The starting design was a 72-residue minibinder that lay with two helices against a mostly helical face of its target, a hemerythrin-like domain-containing protein from Oxalobacteraceae. Nothing was tested at the bench: all structures and effects on binding are a model's predictions.

Target sequence: MQAVKWSPEMSVGVAAMDDAHRALLEELSRLGAAPDDQFATGFLALIAAVERDFRNEEELMEQIDFPALRCHREQHARALSGLHHVAPRVMRGDLAAGREAAKLLPQWFLVHLSTMDVALAAALDAAGLLTQ

Starting binder: MKRERLIEMIDVEYRWYYFKYGDDFSDDEEEEVKLLFEITKDIFEFLKLMYGVNEEEFKEAIREYVRQKLAQ

Computed backbone of the complex, before any changes:
Amino acid sequence: MQAVKWSPEMSVGVAAMDDAHRALLEELSRLGAAPDDQFATGFLALIAAVERDFRNEEELMEQIDFPALRCHREQHARALSGLHHVAPRVMRGDLAAGREAAKLLPQWFLVHLSTMDVALAAALDAAGLLTQ
Amino acid sequence: MKRERLIEMIDVEYRWYYFKYGDDFSDDEEEEVKLLFEITKDIFEFLKLMYGVNEEEFKEAIREYVRQKLAQ
Repeated sequence: MQAVKWSPEMSVGVAAMDDAHRALLEELSRLGAAPDDQFATGFLALIAAVERDFRNEEELMEQIDFPALRCHREQHARALSGLHHVAPRVMRGDLAAGREAAKLLPQWFLVHLSTMDVALAAALDAAGLLTQ
Repeated sequence: MKRERLIEMIDVEYRWYYFKYGDDFSDDEEEEVKLLFEITKDIFEFLKLMYGVNEEEFKEAIREYVRQKLAQ
């Protein structure tokens, strides 16, 4: 399986978003390499990282009254819903479900980042918030 | 927005849906297009608002995706 690693091309130009995206990709990479006896703990850490990234982005969208806030928040909720669906299964020892989610999420995340998060970053730039 | 990019967005959303609810892909192209449009409705609203994608463009991308899946 090919791990997704942070690269400069993934930067949206908003430090808080870039930092959270890098941290999320680091958690995904760590989880992909985790042995079975560490996977469940890593999966919960991944969920926390995703929740933090989404919360930060939604706060930024609220600050600027972002036109696509509802659609963007709904996509965040769908991703979290999938992770929360799988989490109890992972905690009961069904690691295959968790490993499949960990393979799908980077692919979803790259599309989300390069479409929805880029649009948010552009709106933040227009509102004068890129560096603050 | 290019057709290939729209299909990529549809594909990742479909795969996430399948992961959660299981694959029940029908042989009926029309029914699958309707299902996928409902699954991806928030993506379409985003694309319309931020990139000016119209409904016909998005539905054609869905049709192309469904036909690709049925050919497999």

On the binder's first helix, Val12, Trp16 and Phe19 covered a hydrophobic stretch including target Leu83, Leu104, Trp108 and Val111. Binder Arg5 hydrogen-bonded to target Ser114, and Glu13 formed a salt bridge with target Arg78. On the second helix, Phe46, Leu49 and Met50 gathered around Ala68 in a target loop. This design was the first baseline, meaning the best design so far, from which each mutant was made and against which it was judged.

## Mutant 1: positions 16, 42 and 46

Together, Trp16Phe, Asp42Pro and Phe46His were predicted to be harmless but no improvement, so the baseline stayed. Phe16 lacked tryptophan's ring NH and lost its hydrogen bond to the target's Arg78 backbone, and binder Glu13 lost its salt bridge. Pro42 and His46 both reached target Cys71, so gains on one helix may have offset losses on the other.

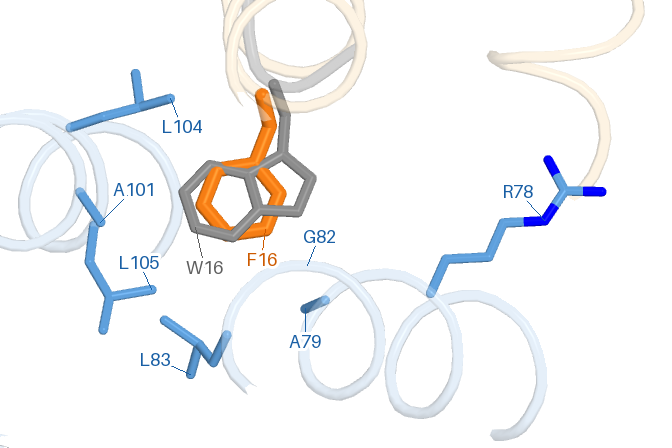
Trp16Phe beside target Arg78, Leu83 and Leu104, with the old side chain gray, the new one orange and target residues blue. Only one of the repeated predictions is pictured each time, with dashes for its possible hydrogen bonds; the text goes by what most predictions agree on, which may be fewer bonds.

## Mutant 2: positions 8 and 49

The mutant with Glu8Leu and Leu49Arg was predicted to bind worse. Leu8 touched target Val111 as glutamate had, and Arg49 added a hydrogen bond to the target's Pro67 backbone. Binder Val12 slipped off Val111, perhaps costing more than the new bond returned.

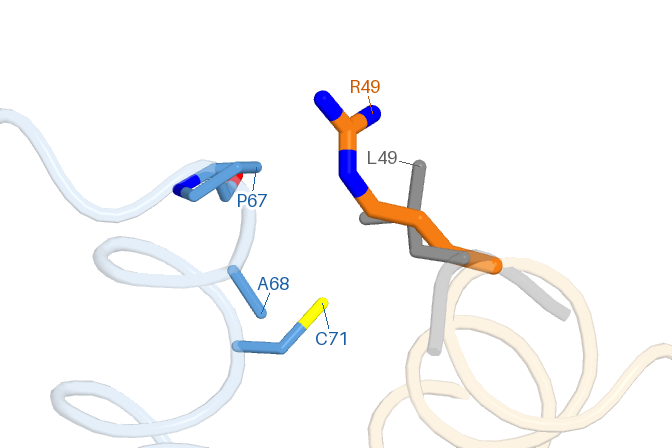
Leu49Arg beside target Pro67, Ala68 and Cys71.

## Mutant 3: positions 5, 8 and 19

Arg5Glu, Glu8Arg and Phe19Leu had a negative predicted effect. Neither charge-reversed residue kept a steady hold on the target, and the smaller Leu19 no longer reached target Leu104. Binder Trp16 also lost its hydrogen bond, leaving several plausible causes.

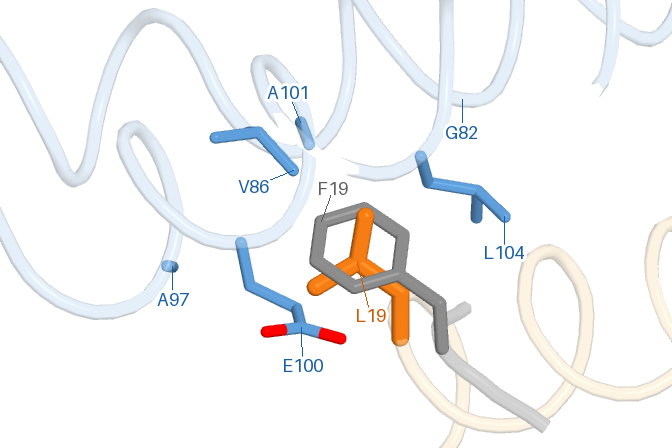
Phe19Leu among target Val86, Glu100, Ala101 and Leu104.

## Mutant 4: positions 49 and 51

Pairing Leu49Phe with Tyr51Phe was predicted to be harmful. Leu49 had rested on target Ala68, and Tyr51 had hydrogen-bonded to the target's Thr115 backbone. Phenylalanine lacks tyrosine's hydroxyl, but this mutant could not be placed reliably on the target, so its contacts offered no explanation.

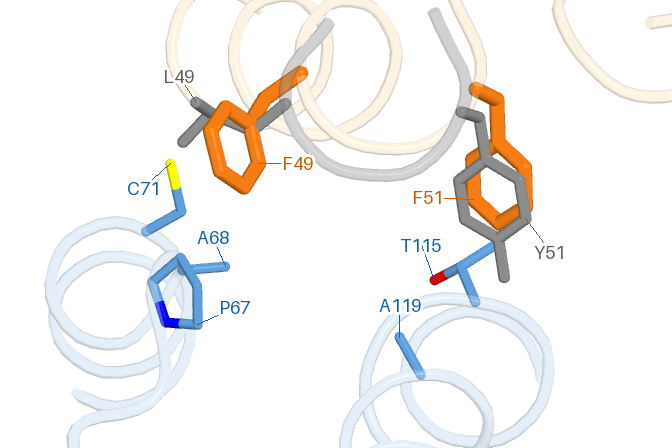
Leu49Phe and Tyr51Phe with target Ala68, Thr115 and Ala119.

## Mutant 5: positions 5 and 19

Arg5Ser with Phe19Met was predicted to diminish binding. The short serine lost the bond to target Ser114, while Met19 gained target Gly82 but gave up Glu100 and Leu104. A flexible chain may have covered this patch less well than a broad ring.

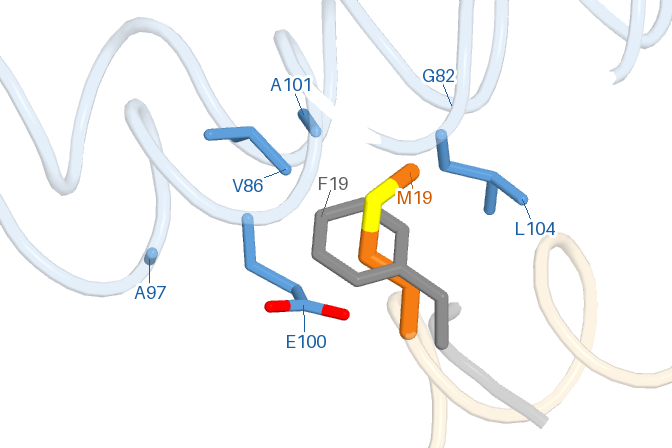
Phe19Met near target Gly82, Val86, Ala101 and Leu104.

## Mutant 6: positions 13 and 43

The predicted effect of Glu13Asn and Ile43Arg was negative. Neutral Asn13 could not keep the salt bridge to target Arg78 and only grazed Gln75. Arg43 hydrogen-bonded to that glutamine where isoleucine had packed against it, apparently too little compensation.

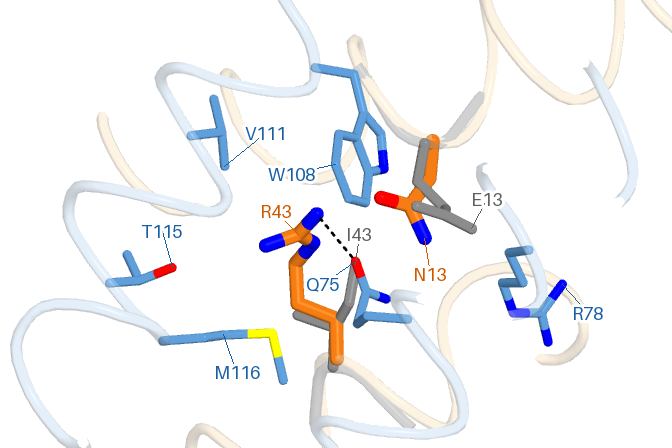
Ile43Arg and Glu13Asn around target Gln75, Arg78 and Trp108.

## Mutant 7: positions 49 and 50

Leu49Lys and Met50Gln were together predicted to be harmful. The old side chains had covered target Ala68, with Met50 also on Phe66. Lys49 merely brushed target Pro67 and Gln50 moved to Ala119, suggesting that this polar pair suited the nonpolar loop poorly.

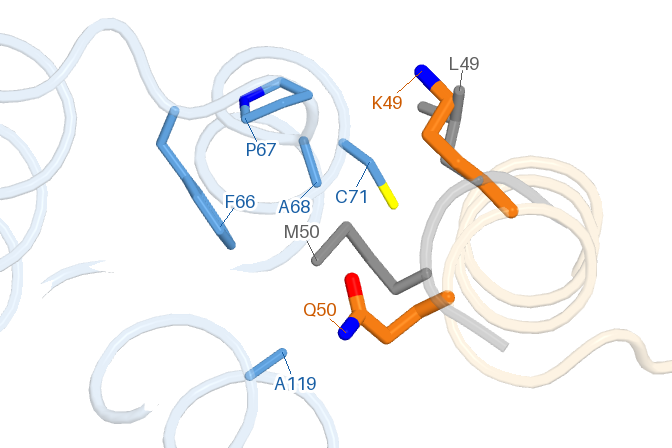
Met50Gln and Leu49Lys by target Phe66, Pro67, Ala68 and Ala119.

## Mutant 8: positions 46 and 50

With Phe46Asn and Met50Ile, the design was predicted to bind worse. Phe46 had spanned target Ala68, Thr115, Met116 and Ala119, whereas Asn46 kept only Met116. Ile50 sat on target Thr115 instead of the loop, and binder Leu49 also left Ala68. Releasing the loop probably contributed.

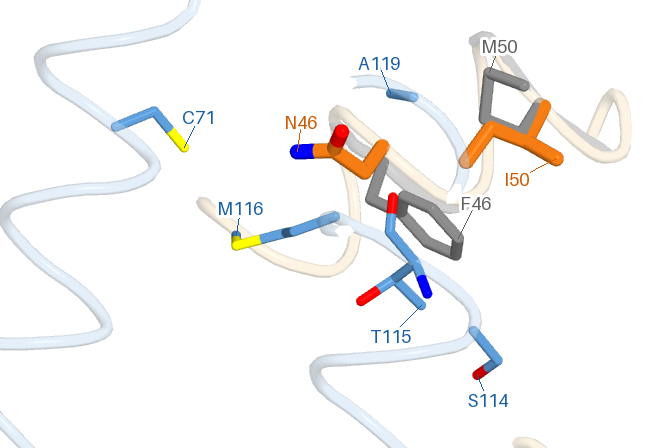
Phe46Asn and Met50Ile near target Thr115, Met116 and Ala119, with the old binder laid onto the new pose.

## Mutant 9: position 46

Phe46His alone was predicted to boost binding, and this mutant became the baseline. Histidine kept target Ala68 and Met116, traded Thr115 and Ala119 for Phe66, Cys71 and His72, and hydrogen-bonded to His72. Its advantage was probably a flat ring that could both pack and make a polar bond. Binder Asp42 and Ile43 gained contacts too, although Ile39 lost a backbone hydrogen bond.

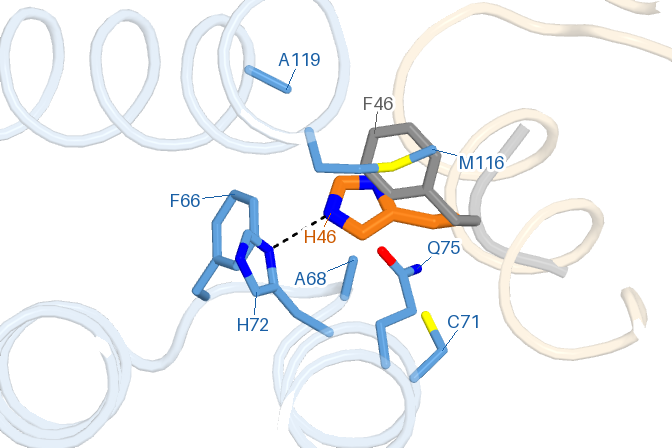
Phe46His among target Phe66, Ala68, Cys71, His72 and Met116.

## Mutant 10: position 16

On the new baseline, Trp16Phe was predicted to diminish binding. The smaller ring kept target Leu104 and Leu105 and gained Trp108, but lost Ala79, Gly82, Leu83, Ala101 and the bond to the Arg78 backbone. It seemed to underfill the site, a cost that may have masked the benefit of His46 in the first mutant.

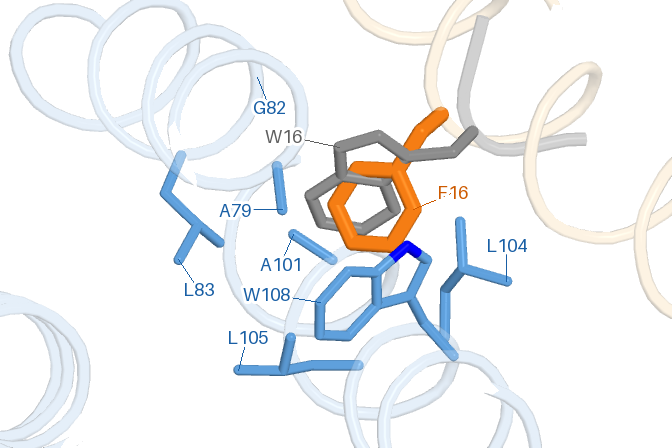
Trp16Phe among target Ala79, Leu83, Leu104, Leu105 and Trp108.

## Mutant 11: position 38

Glu38Asp was predicted to leave binding about the same and was not kept. Neither side chain held a lasting contact with the target, and the charge was unchanged, so there was presumably little to disturb.

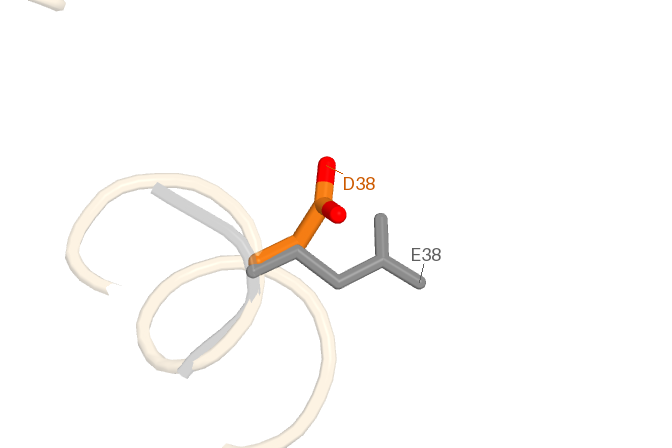
Glu38Asp, with no target residue near enough to be drawn.

## Mutant 12: positions 20 and 23

Lys20Val with Asp23Ile was predicted to be helpful, and both swaps entered the baseline. Val20 gave up lysine's hydrogen bond to target Ser81 but kept His85, settled against Gly82 and bonded through its backbone to Arg89. Binder Tyr21 took over the Ser81 bond, perhaps given room by the shorter valine. Ile23, in a binder loop, made no steady target contact, though an indirect contribution could not be excluded.

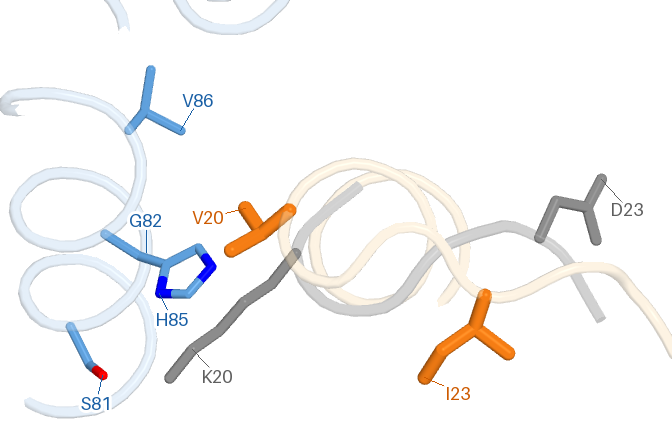
Lys20Val and Asp23Ile with target Ser81, Gly82, His85 and Val86.

## Mutant 13: positions 42, 43 and 50

The mutant carrying Asp42Thr, Ile43Tyr and Met50Gln was predicted to bind much worse. Thr42 escaped the like charge of target Glu74 but forfeited a salt bridge with Arg78 and hydrogen bonds with Gln75. Tyr43 added a bond to target Thr115, and Gln50 kept methionine's partners. Meanwhile binder His46 lost target Phe66, Ala68 and its bond to His72, so part of the damage may have come through an unchanged neighbour.

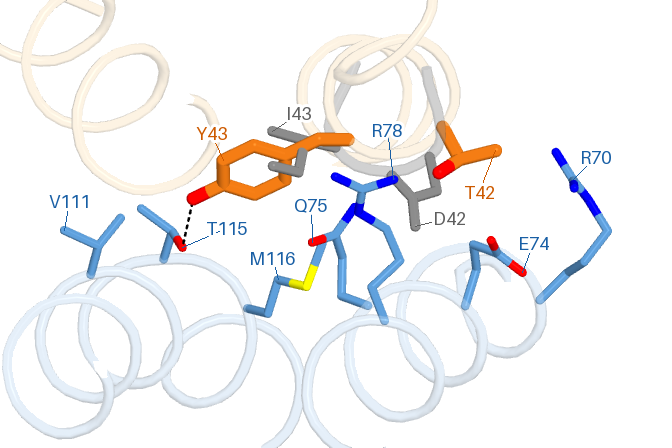
Asp42Thr and Ile43Tyr near target Glu74, Gln75, Arg78 and Thr115.

## Mutant 14: positions 5, 12 and 49

Arg5Asn, Val12Ile and Leu49Met had a strongly negative predicted effect. Asn5 lost the bond to target Ser114, Ile12 exchanged target Val111 for Gln107, and Met49 added target Pro67. Farther along, binder Trp16 left target Leu105 and Tyr21 left target Ser81 and His85, hinting that the first helix sat less well.

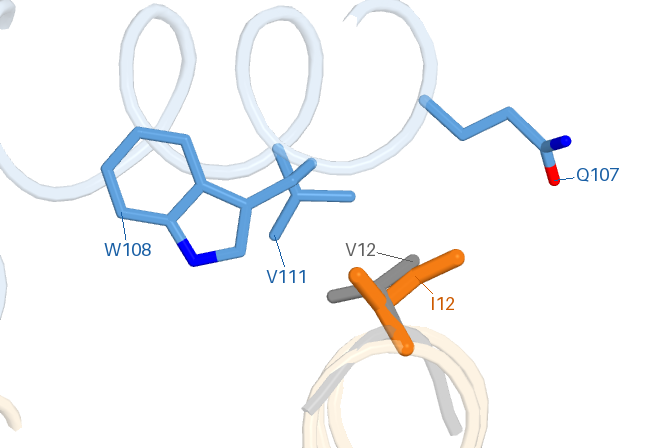
Val12Ile beside target Gln107, Trp108 and Val111.

## Mutant 15: position 13

The single swap Glu13Asp was predicted to be harmful. Aspartate kept the salt bridge with target Arg78 but, one carbon shorter, lost the hydrogen bond that Glu13 made to Trp108 in this baseline. Binder Tyr21 also lost its bond to target Ser81. Preserving the charge was apparently not enough here.

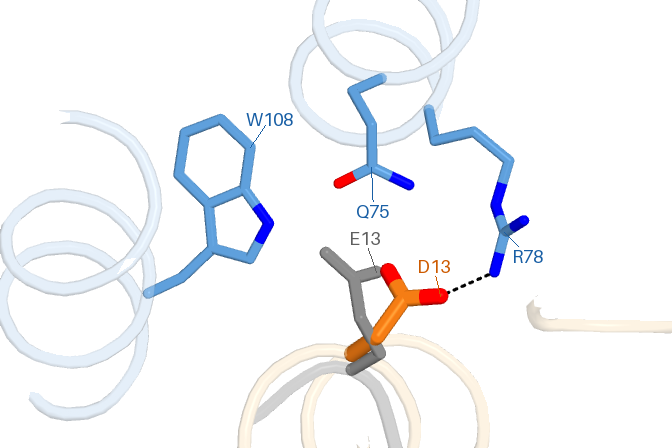
Glu13Asp with target Gln75, Arg78 and Trp108.

## Mutant 16: positions 5 and 50

Arg5Gln plus Met50Tyr was predicted to diminish binding sharply. Tyr50 kept methionine's partners, but Gln5 lost target Ser114, and binder Tyr21 came away from target Ser81 and His85. Every replacement of Arg5 had broken the Ser114 bond, suggesting that arginine's reach mattered, although none was tried alone.

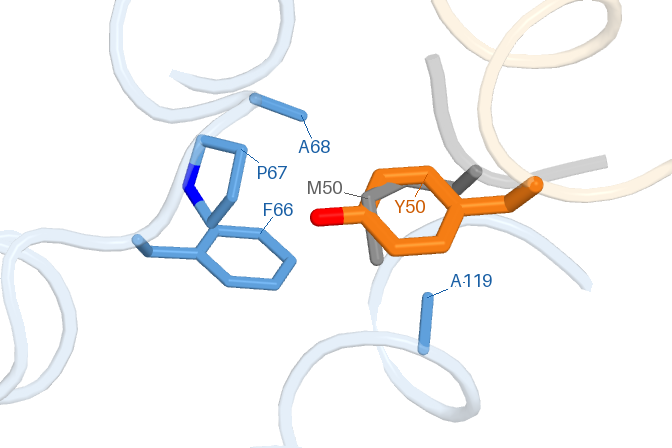
Met50Tyr by target Phe66, Pro67, Ala68 and Ala119.

## Mutant 17: positions 13, 16 and 17

With Glu13Asp, Trp16Phe and Tyr17Met, the design was predicted to bind better, and all three swaps were kept. Tyr17 had only skimmed target Arg78, whereas Met17 lay against Arg78, Ala79 and Trp108. Asp13 held both the Arg78 salt bridge and the Trp108 hydrogen bond. Phe16 lost target Gly82 and Ala101 but kept Ala79, Leu83, Leu104 and Leu105 and added Trp108, while binder Tyr21 gained a bond to the Arg78 backbone.

Glu13Asp and Trp16Phe had each been predicted to be harmful alone, the latter on an earlier baseline. Flexible Met17 may have let the smaller side chains settle around target Trp108, but no mutant isolated its role.

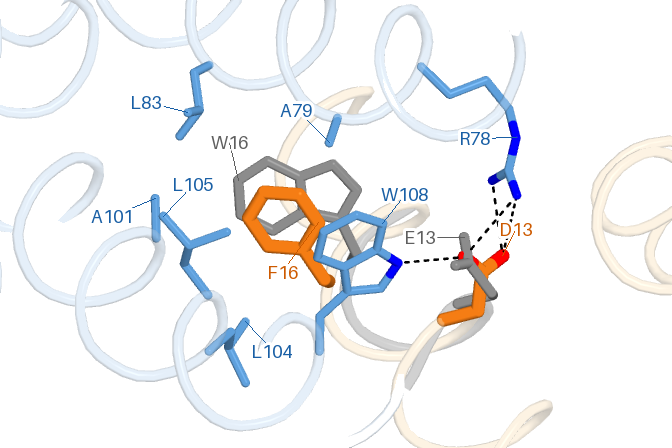
Trp16Phe and Glu13Asp among target Arg78, Ala79, Leu83, Leu104 and Trp108.

## The best design and what the target favored

The last mutant was the best overall and was predicted to bind far better than the start. It carried Glu13Asp, Trp16Phe, Tyr17Met, Lys20Val, Asp23Ile and Phe46His.

Final binder: MKRERLIEMIDVDYRFMYFVYGIDFSDDEEEEVKLLFEITKDIFEHLKLMYGVNEEEFKEAIREYVRQKLAQ

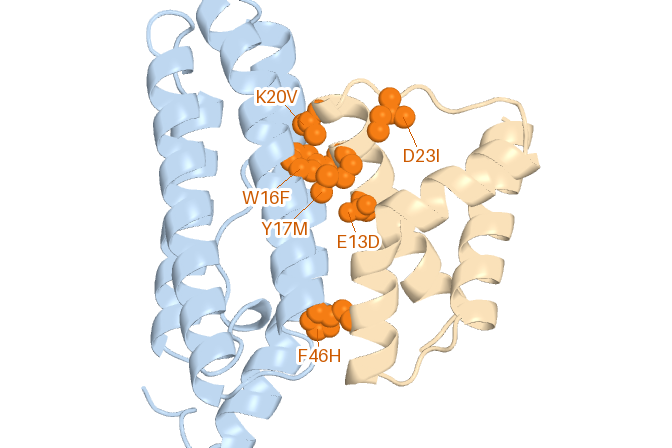
The whole final complex, with the target pale blue, the binder pale orange and side chains that differ from the start as orange spheres.

On the binder's first helix, the predictions favored a hydrophobic face of Val12, Phe16, Met17, Phe19 and Val20 over the target surface around Ala79, Gly82, Leu104 and Trp108. Polar anchors bordered it: a long Arg5 for target Ser114, an acid at position 13 able to engage both target Arg78 and Trp108, and Tyr21 for target Ser81. On the second helix, they favored Asp42 against target Gln75 and Arg78, histidine at 46 for target His72, nonpolar Leu49 and Met50 on the target loop, and Tyr51 bonded to the target's Thr115 backbone.

They disfavored mutants that replaced binder Arg5 or Phe19, neutralized positions 13 or 42, enlarged Ile43, or put polar or aromatic side chains at 49 and 50, though all that evidence came from combined swaps. Smaller side chains at 13 and 16 were disfavored singly and favored only together, alongside Met17.